Fitting an antibody to a YolD-like protein

How can antibody loops cover exposed leucines while also satisfying the charged and polar groups beside them? That is the problem at this site on a YolD-like protein from Alkalihalobacillus, where a helix lies next to strands and loops. The binder is an antibody Fv, and its residues are marked VH or VL and numbered sequentially along each chain. All structures and effects on binding here are a computer model's estimates, presumably reasonable but not measured.

Target sequence: MNEHLKRGNLLWEGSRMFLPEHKEALLKQKEEEQKVPKPELDEQAFQEIGLVILDALNHTLPVRIDYWTLGNIKQAGGLVDRVNQREQQIHLETANGSLTLNFSDLINAELL

Starting design: VH: EVQLQQSGPELVKPGASVKVSCKASGYTFDDLDMYWVKQNHGESLEWIAYIAAFIDKTFYNQKFQGKATVTLDKSSSTAFMHLNSLTSEDSAVYYCARYYKGREFWGQGTLVTVSA VL: QAVVTQESALTTSPGETVTLTCRSSTGLDGRRHFLNWVQEKPDHLFSGLIGVTNNRFPGVPARFSGSLTGDKAVLTITGAQTEDEAIYFCALRYGDTWVFGGGTKLTVL

The predicted pose of the binder on its target:
Amino acid sequence: MNEHLKRGNLLWEGSRMFLPEHKEALLKQKEEEQKVPKPELDEQAFQEIGLVILDALNHTLPVRIDYWTLGNIKQAGGLVDRVNQREQQIHLETANGSLTLNFSDLINAELL
Amino acid sequence: EVQLQQSGPELVKPGASVKVSCKASGYTFDDLDMYWVKQNHGESLEWIAYIAAFIDKTFYNQKFQGKATVTLDKSSSTAFMHLNSLTSEDSAVYYCARYYKGREFWGQGTLVTVSA
Amino acid sequence: QAVVTQESALTTSPGETVTLTCRSSTGLDGRRHFLNWVQEKPDHLFSGLIGVTNNRFPGVPARFSGSLTGDKAVLTITGAQTEDEAIYFCALRYGDTWVFGGGTKLTVL
Repeated sequence: MNEHLKRGNLLWEGSRMFLPEHKEALLKQKEEEQKVPKPELDEQAFQEIGLVILDALNHTLPVRIDYWTLGNIKQAGGLVDRVNQREQQIHLETANGSLTLNFSDLINAELL
Repeated sequence: EVQLQQSGPELVKPGASVKVSCKASGYTFDDLDMYWVKQNHGESLEWIAYIAAFIDKTFYNQKFQGKATVTLDKSSSTAFMHLNSLTSEDSAVYYCARYYKGREFWGQGTLVTVSA
Repeated sequence: QAVVTQESALTTSPGETVTLTCRSSTGLDGRRHFLNWVQEKPDHLFSGLIGVTNNRFPGVPARFSGSLTGDKAVLTITGAQTEDEAIYFCALRYGDTWVFGGGTKLTVL
């Protein structure tokens, strides 16, 4: 961060649409416009997701999980390595490595 | 080796209650879920209940609602089944059982005898 | 509520191939349906054999195999041994429910 240079370049900043600061701000605005609120699921929906995850864990079955993270809905497939009841987390082994998900962020689970 | 160790046999009078325990040992589980099963005289099996700690839910076979109550003590890795208002029809062997990562585990059974 | 039906008894000889069948009133191949086979040996000694229709559990002899067609599940013992004399239950798990068949008593003479 170089705060000292801002005062001398007012005219330059006004005419420079391609400054790194401007490009970065535009990209952040696009990301914020694409974000979705966290879906609200009722208790029965979470129960059904949890039962699918337990089936996948207990019988070593591949599962596909839809989850919310940081304003985005993402999908991951893999094997459930463990669940942590106290932390309310699941640990999924995917093709891209281990993924830890909070149960409260889950939207859907489906055995493959 | 993972083991499910159940409490010993019970001889009780009609109308009494009994509490059967099932302790999981030999390996640490992040989650402890458990099925309870009754083996009747004629060797038939009936599912009683399923307790799923991860989702904090217990599911009962409708036939056993009001008869059985299952609970879990997470700190001791022990599941419990309480049977109330016992009659001679409740005389049976009771099992805890679990599936985990492609393996099936059964307790050794707890004989409950209800006799006047 | 599903009803799971098995043969009550079967007799075979050492070295023979025997098949045990299991049927459900609600079908066996639906989503979230898991069909297991469990062996009970004398003195209430229960051991899982097959999970998810045909997945043999670790340590189970290769002579045991499972298959499923429609509403019929089959446990096959290829080359039965005298130690296979036992009661065999099929169990259907779907959702939060577990339903057992009546068990098949296998005698090996």

What happens with VH Gly102 to Arg, VL Arg32 to Phe and VL Val52 to Glu together? The variant is expected to be a much weaker binder than the starting design. The backbone of VH Gly102 originally hydrogen bonds to target Asn58 and Thr60, VL Arg32 touches target Val52, and VL Val52 rests against target His59 and Leu61. The variant cannot be placed reliably, so its contacts are unknown. Crowding at the glycine or a charge beside leucine might be responsible.

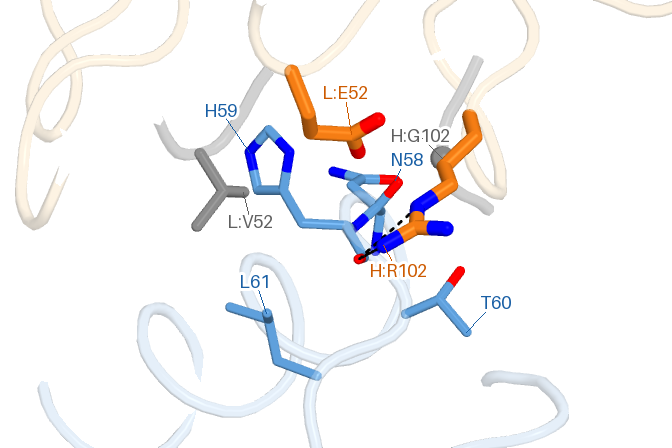
VH Gly102 to Arg and VL Val52 to Glu near target Asn58, His59, Thr60 and Leu61, with old side chains gray, new ones orange and target residues blue. Only one of the repeated predictions is pictured each time, with dashes for its possible hydrogen bonds; the discussion ignores those that don't recur across predictions.

How do VH Phe54 to Leu and VH Tyr100 to Ala fare? The pair is predicted to be very harmful. VH Phe54, in CDR-H2, nestles among target Leu54, Val83, Ile90 and Phe103, while VH Tyr100, in CDR-H3, covers target Leu57. No dependable arrangement emerges for the variant. Smaller side chains plausibly leave these nonpolar surfaces poorly covered, though either replacement could dominate.

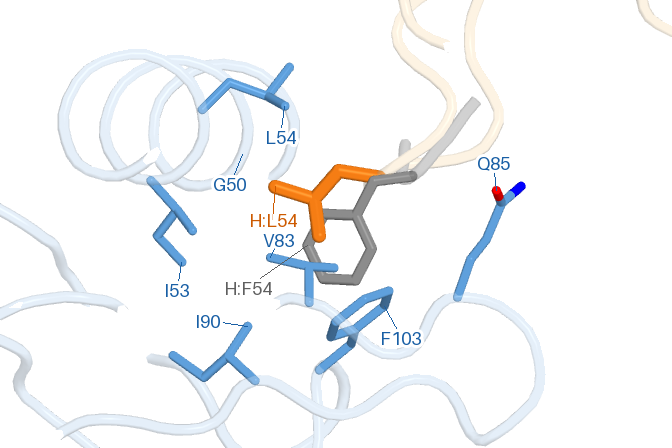
VH Phe54 to Leu, with target Leu54, Val83, Ile90 and Phe103.

What does VL Phe34 to Tyr do? It is expected to hurt. The CDR-L1 ring keeps its contacts with target Asp55, Leu61 and Leu111 and adds a hydrogen bond to Asp55. However, VH Phe54 loses target Asn84 and Gln85 and meets the helix at Gly50 and Ile53. Accommodating the hydroxyl may shift the antibody, costing more than the new bond returns.

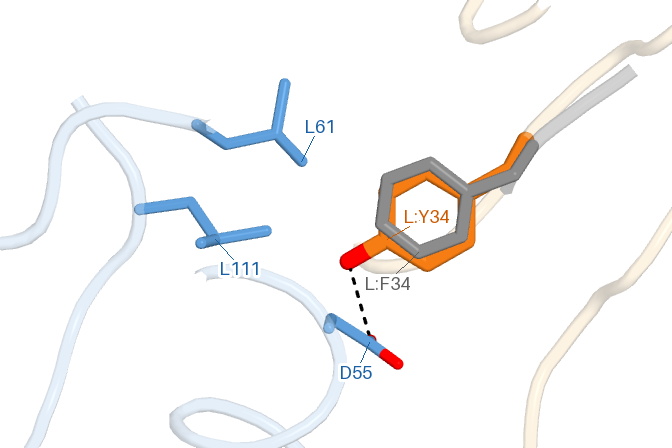
VL Phe34 to Tyr, with target Asp55, Leu61 and Leu111.

What about VH Asp56 to Asn with VH Lys57 to Ser? This pair is expected to help, and it becomes the best design so far. VH position 56 makes no lasting contact either way. At VH position 57, a salt bridge to target Glu43 and packing against Gln47 give way to a hydrogen bond with Gln47, while VH Ile55 gains contact with target Leu54. The shorter side chain may let CDR-H2 settle against the helix, although the two replacements cannot be judged separately.

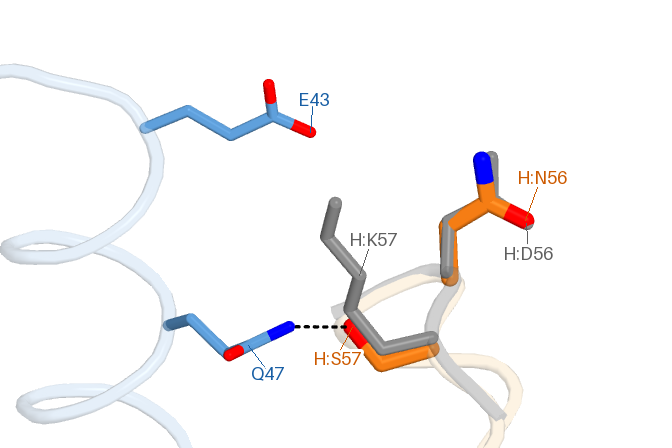
VH Lys57 to Ser and VH Asp56 to Asn, with target Glu43 and Gln47.

What follows from VH Phe59 to Tyr, VH Arg98 to His and VH Tyr100 to Glu? The variant is expected to bind much more weakly than the best design so far. Beforehand, VH Phe59 lies against target Gln47 and Leu51, and the other two residues only graze the end of the helix. The model finds no trustworthy placement afterward. Added polarity near the target's leucines is one possible cause.

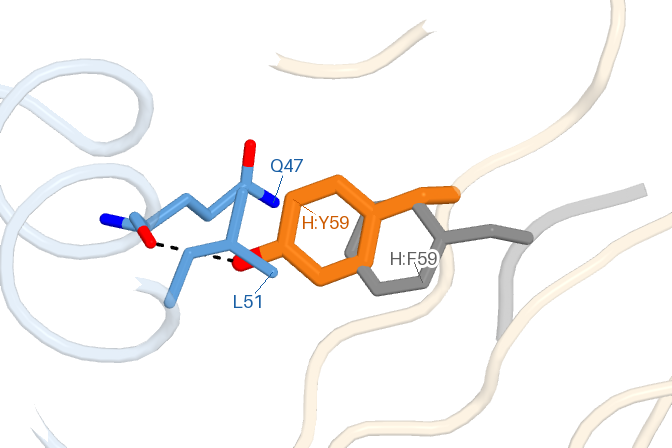
VH Phe59 to Tyr, with target Gln47 and Leu51.

How does VH Tyr99 to His fare alone? It is predicted to be helpful and is carried forward. Both rings sit against target His59, so the contacts do not explain the gain. A smaller ring may simply fit this part of CDR-H3 more comfortably.

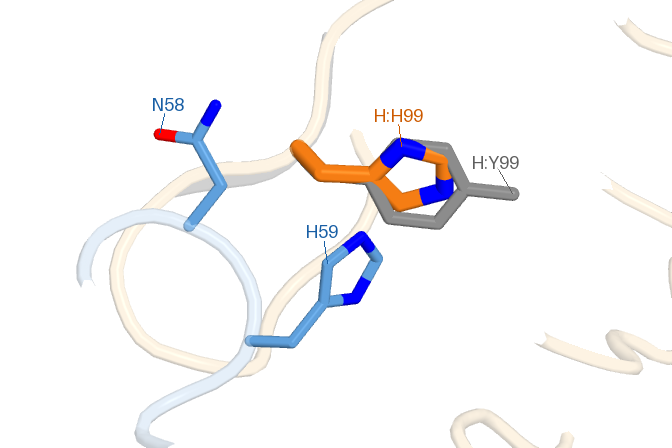
VH Tyr99 to His, with target Asn58 and His59.

What comes of VH Tyr100 to Phe with VH Lys101 to Glu? Together they are expected to hurt greatly. VH Tyr100 touches target Leu57, while VH Lys101 forms backbone hydrogen bonds with target Leu57 and Asn58 and a salt bridge with Asp81. Neither new residue holds a steady contact, and VH Gly102 loses its bond to target Thr60. Repulsion between glutamate and Asp81 could dislodge the loop, though the missing tyrosine hydroxyl may also matter.

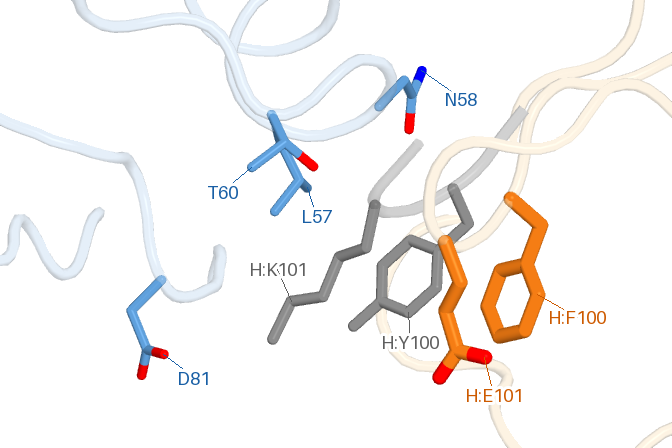
VH Lys101 to Glu and VH Tyr100 to Phe, with target Leu57, Asn58, Thr60 and Asp81.

What is the effect of VH Arg103 to Asn, VL Phe34 to Leu and VL Asp96 to Pro? The variant is expected to be a stronger binder, and all three are kept. VH position 103 still only brushes target Asn58. VL Leu34 retains target Asp55 and Leu61 but trades Leu111 for His59. VL Pro96, in CDR-L3, presses against target Leu51, which the aspartate scarcely reached. VH Tyr50 also meets Leu51, and VH Ala53 and Phe54 engage target Gln85, though VL Arg93 loses its hydrogen bond to target His59. Better nonpolar cover for Leu51 is a plausible benefit, but no single replacement can take the credit.

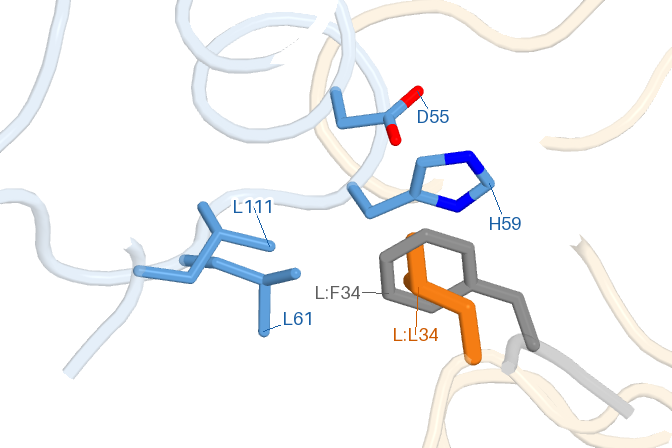
VL Phe34 to Leu, with target Asp55, His59, Leu61 and Leu111.

What happens with VH Ala53 to Leu and VH Lys101 to Met? The pair is predicted to be very harmful. Methionine keeps the backbone bond to target Asn58 but loses Leu57 and Asp81. VH position 53 loses its backbone bond to target Gln85, and neighboring VH Phe54 loses Asn84, Gln85 and its bond to Gln88. Removing the positive charge and crowding CDR-H2 could both contribute.

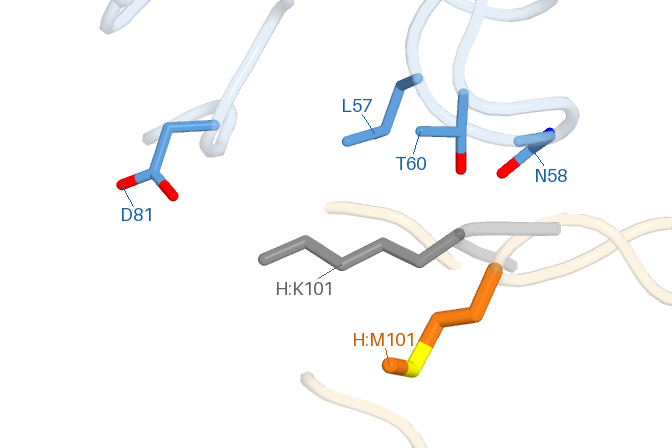
VH Lys101 to Met, with target Leu57, Asn58, Thr60 and Asp81.

How do VH Asp30 to Gln and VH Ala53 to Val compare? They are predicted to be harmless but bring no clear gain, so neither is kept. The CDR-H1 salt bridge to target Arg82 disappears, and valine leans on target Gln85 in place of alanine's backbone bond. These interactions may be worth little, or the changes may offset each other.

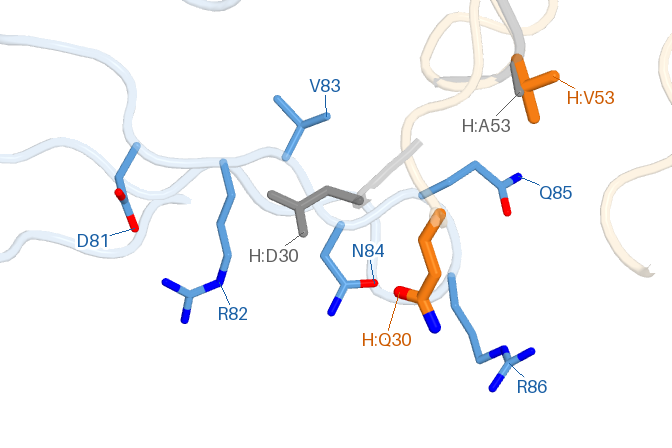
VH Asp30 to Gln and VH Ala53 to Val, with target Arg82 and Gln85.

What about VL Leu34 to Phe with VL Trp98 to Arg? This variant is expected to be a weaker binder. The phenylalanine touches target His59 but misses Asp55 and Leu61, which leucine reached. The arginine loses tryptophan's contact with His59. VL Arg93 moves onto that histidine, apparently without making up for the lost packing.

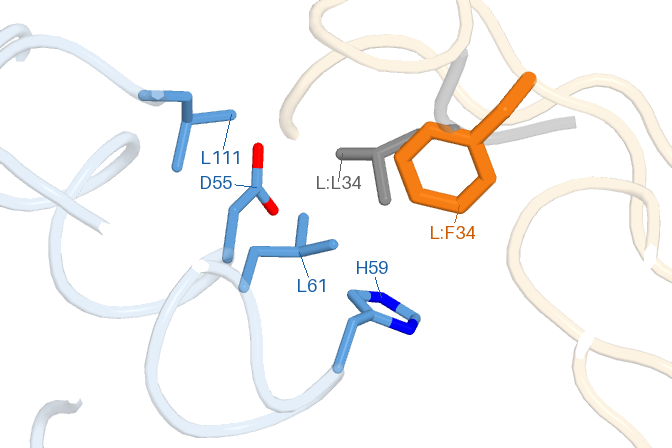
VL Leu34 to Phe, with target Asp55, His59, Leu61 and Leu111.

What do VH Ile55 to Val, VH Tyr100 to Arg and VL Asn36 to Leu do together? They are expected to hurt considerably. Valine keeps target Gly50 and reaches Gln47, but gives up Leu51 and Leu54. Arginine only skims target Leu57, where tyrosine rested, and VL position 36 loses a faint contact with target His59. VH Phe54 again shifts toward the helix. Poorer cover of the target's leucines is a likely contributor.

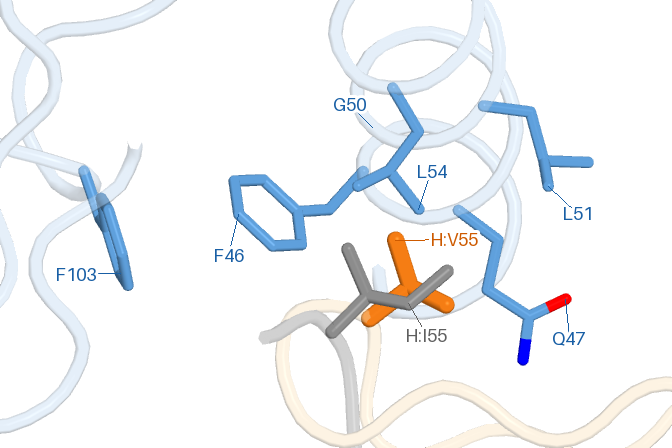
VH Ile55 to Val, with target Gln47, Gly50, Leu51 and Leu54.

Does VH Asp30 to Asn make a difference? It is predicted to leave binding about the same and is not adopted. The salt bridge to target Arg82 gives way to glancing contacts with Val83 and Gln85. As with glutamine here, the result suggests that this charge pair adds little, perhaps because water competes for it.

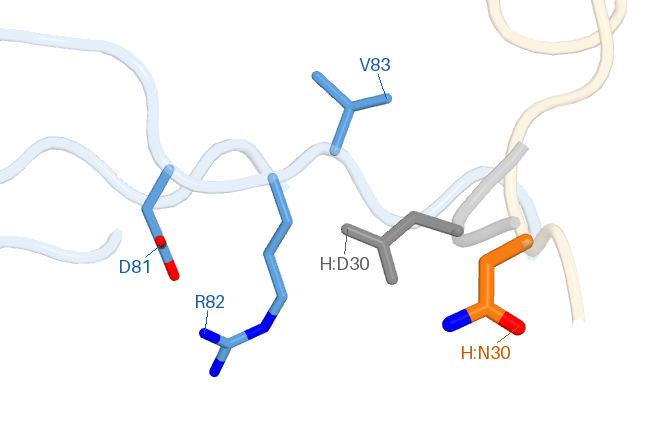
VH Asp30 to Asn, with target Asp81, Arg82 and Val83.

How does VH Ile55 to Leu fare? It is predicted to be harmless, and isoleucine stays. Both side chains cover target Gly50, Leu51 and Leu54, so nonpolar bulk seems to matter more here than the position of the branch.

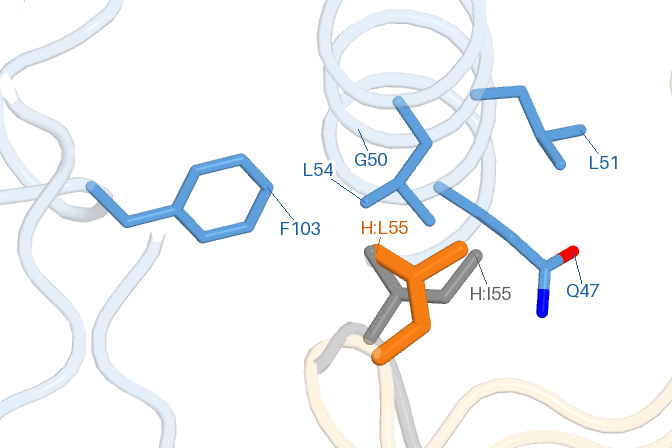
VH Ile55 to Leu, with target Gly50, Leu51 and Leu54.

What does VH Phe59 to Leu do? It is expected to hurt. Leucine keeps target Leu51 but loses Gln47, while VH Ala53 and Phe54 both lose their hold on target Gln85. The broad ring may brace CDR-H2 along the helix in a way leucine cannot.

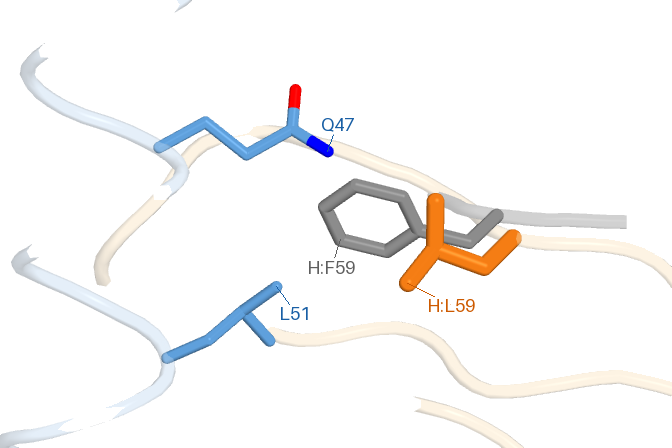
VH Phe59 to Leu, with target Gln47 and Leu51.

The best design overall combines VH Asp56 to Asn, Lys57 to Ser, Tyr99 to His and Arg103 to Asn with VL Phe34 to Leu and Asp96 to Pro. It is expected to be a much stronger binder than the starting design, and its interface is modelled with confidence.

Final design: VH: EVQLQQSGPELVKPGASVKVSCKASGYTFDDLDMYWVKQNHGESLEWIAYIAAFINSTFYNQKFQGKATVTLDKSSSTAFMHLNSLTSEDSAVYYCARHYKGNEFWGQGTLVTVSA VL: QAVVTQESALTTSPGETVTLTCRSSTGLDGRRHLLNWVQEKPDHLFSGLIGVTNNRFPGVPARFSGSLTGDKAVLTITGAQTEDEAIYFCALRYGPTWVFGGGTKLTVL

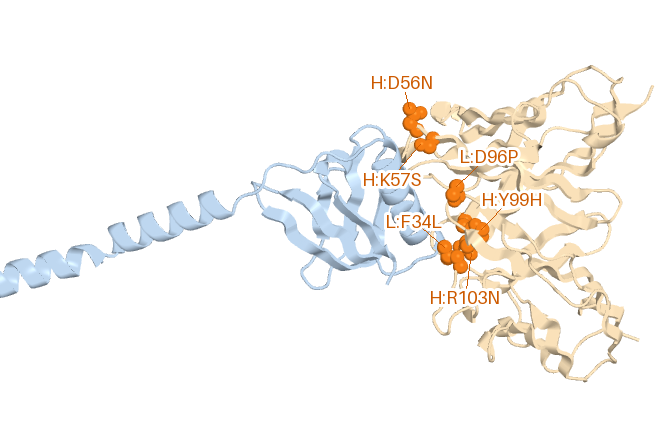
The whole final complex, with the target pale blue, the binder pale orange and side chains that differ from the start as orange spheres.

The predictions favor nonpolar cover for the target's hydrophobic surface: an aromatic ring at VH position 54 among target Leu54, Val83, Ile90 and Phe103, and isoleucine or leucine at VH position 55 with VH Phe59 and VL Pro96 around target Leu51. They also favor keeping VH Tyr100, Lys101 and Gly102, which together cover target Leu57, bond to the backbone at the helix end and pair with Asp81. Around target His59, the favored set is VH His99, VL Leu34 and VL Trp98, while VH Ser57 supplies a small polar partner for target Gln47. Apart from VH positions 55, 59 and 99, these choices rest on combined replacements.

The predictions argue against tyrosine at VL position 34 and leucine at VH position 59. More tentatively, they disfavor removing the positive charge at VH position 101, putting charges against the target's leucines, and drawing VH Phe54 away from target Asn84 and Gln85. Salt bridges to target Glu43 and Arg82 appear dispensable, and an added hydrogen bond is no guarantee of stronger predicted binding.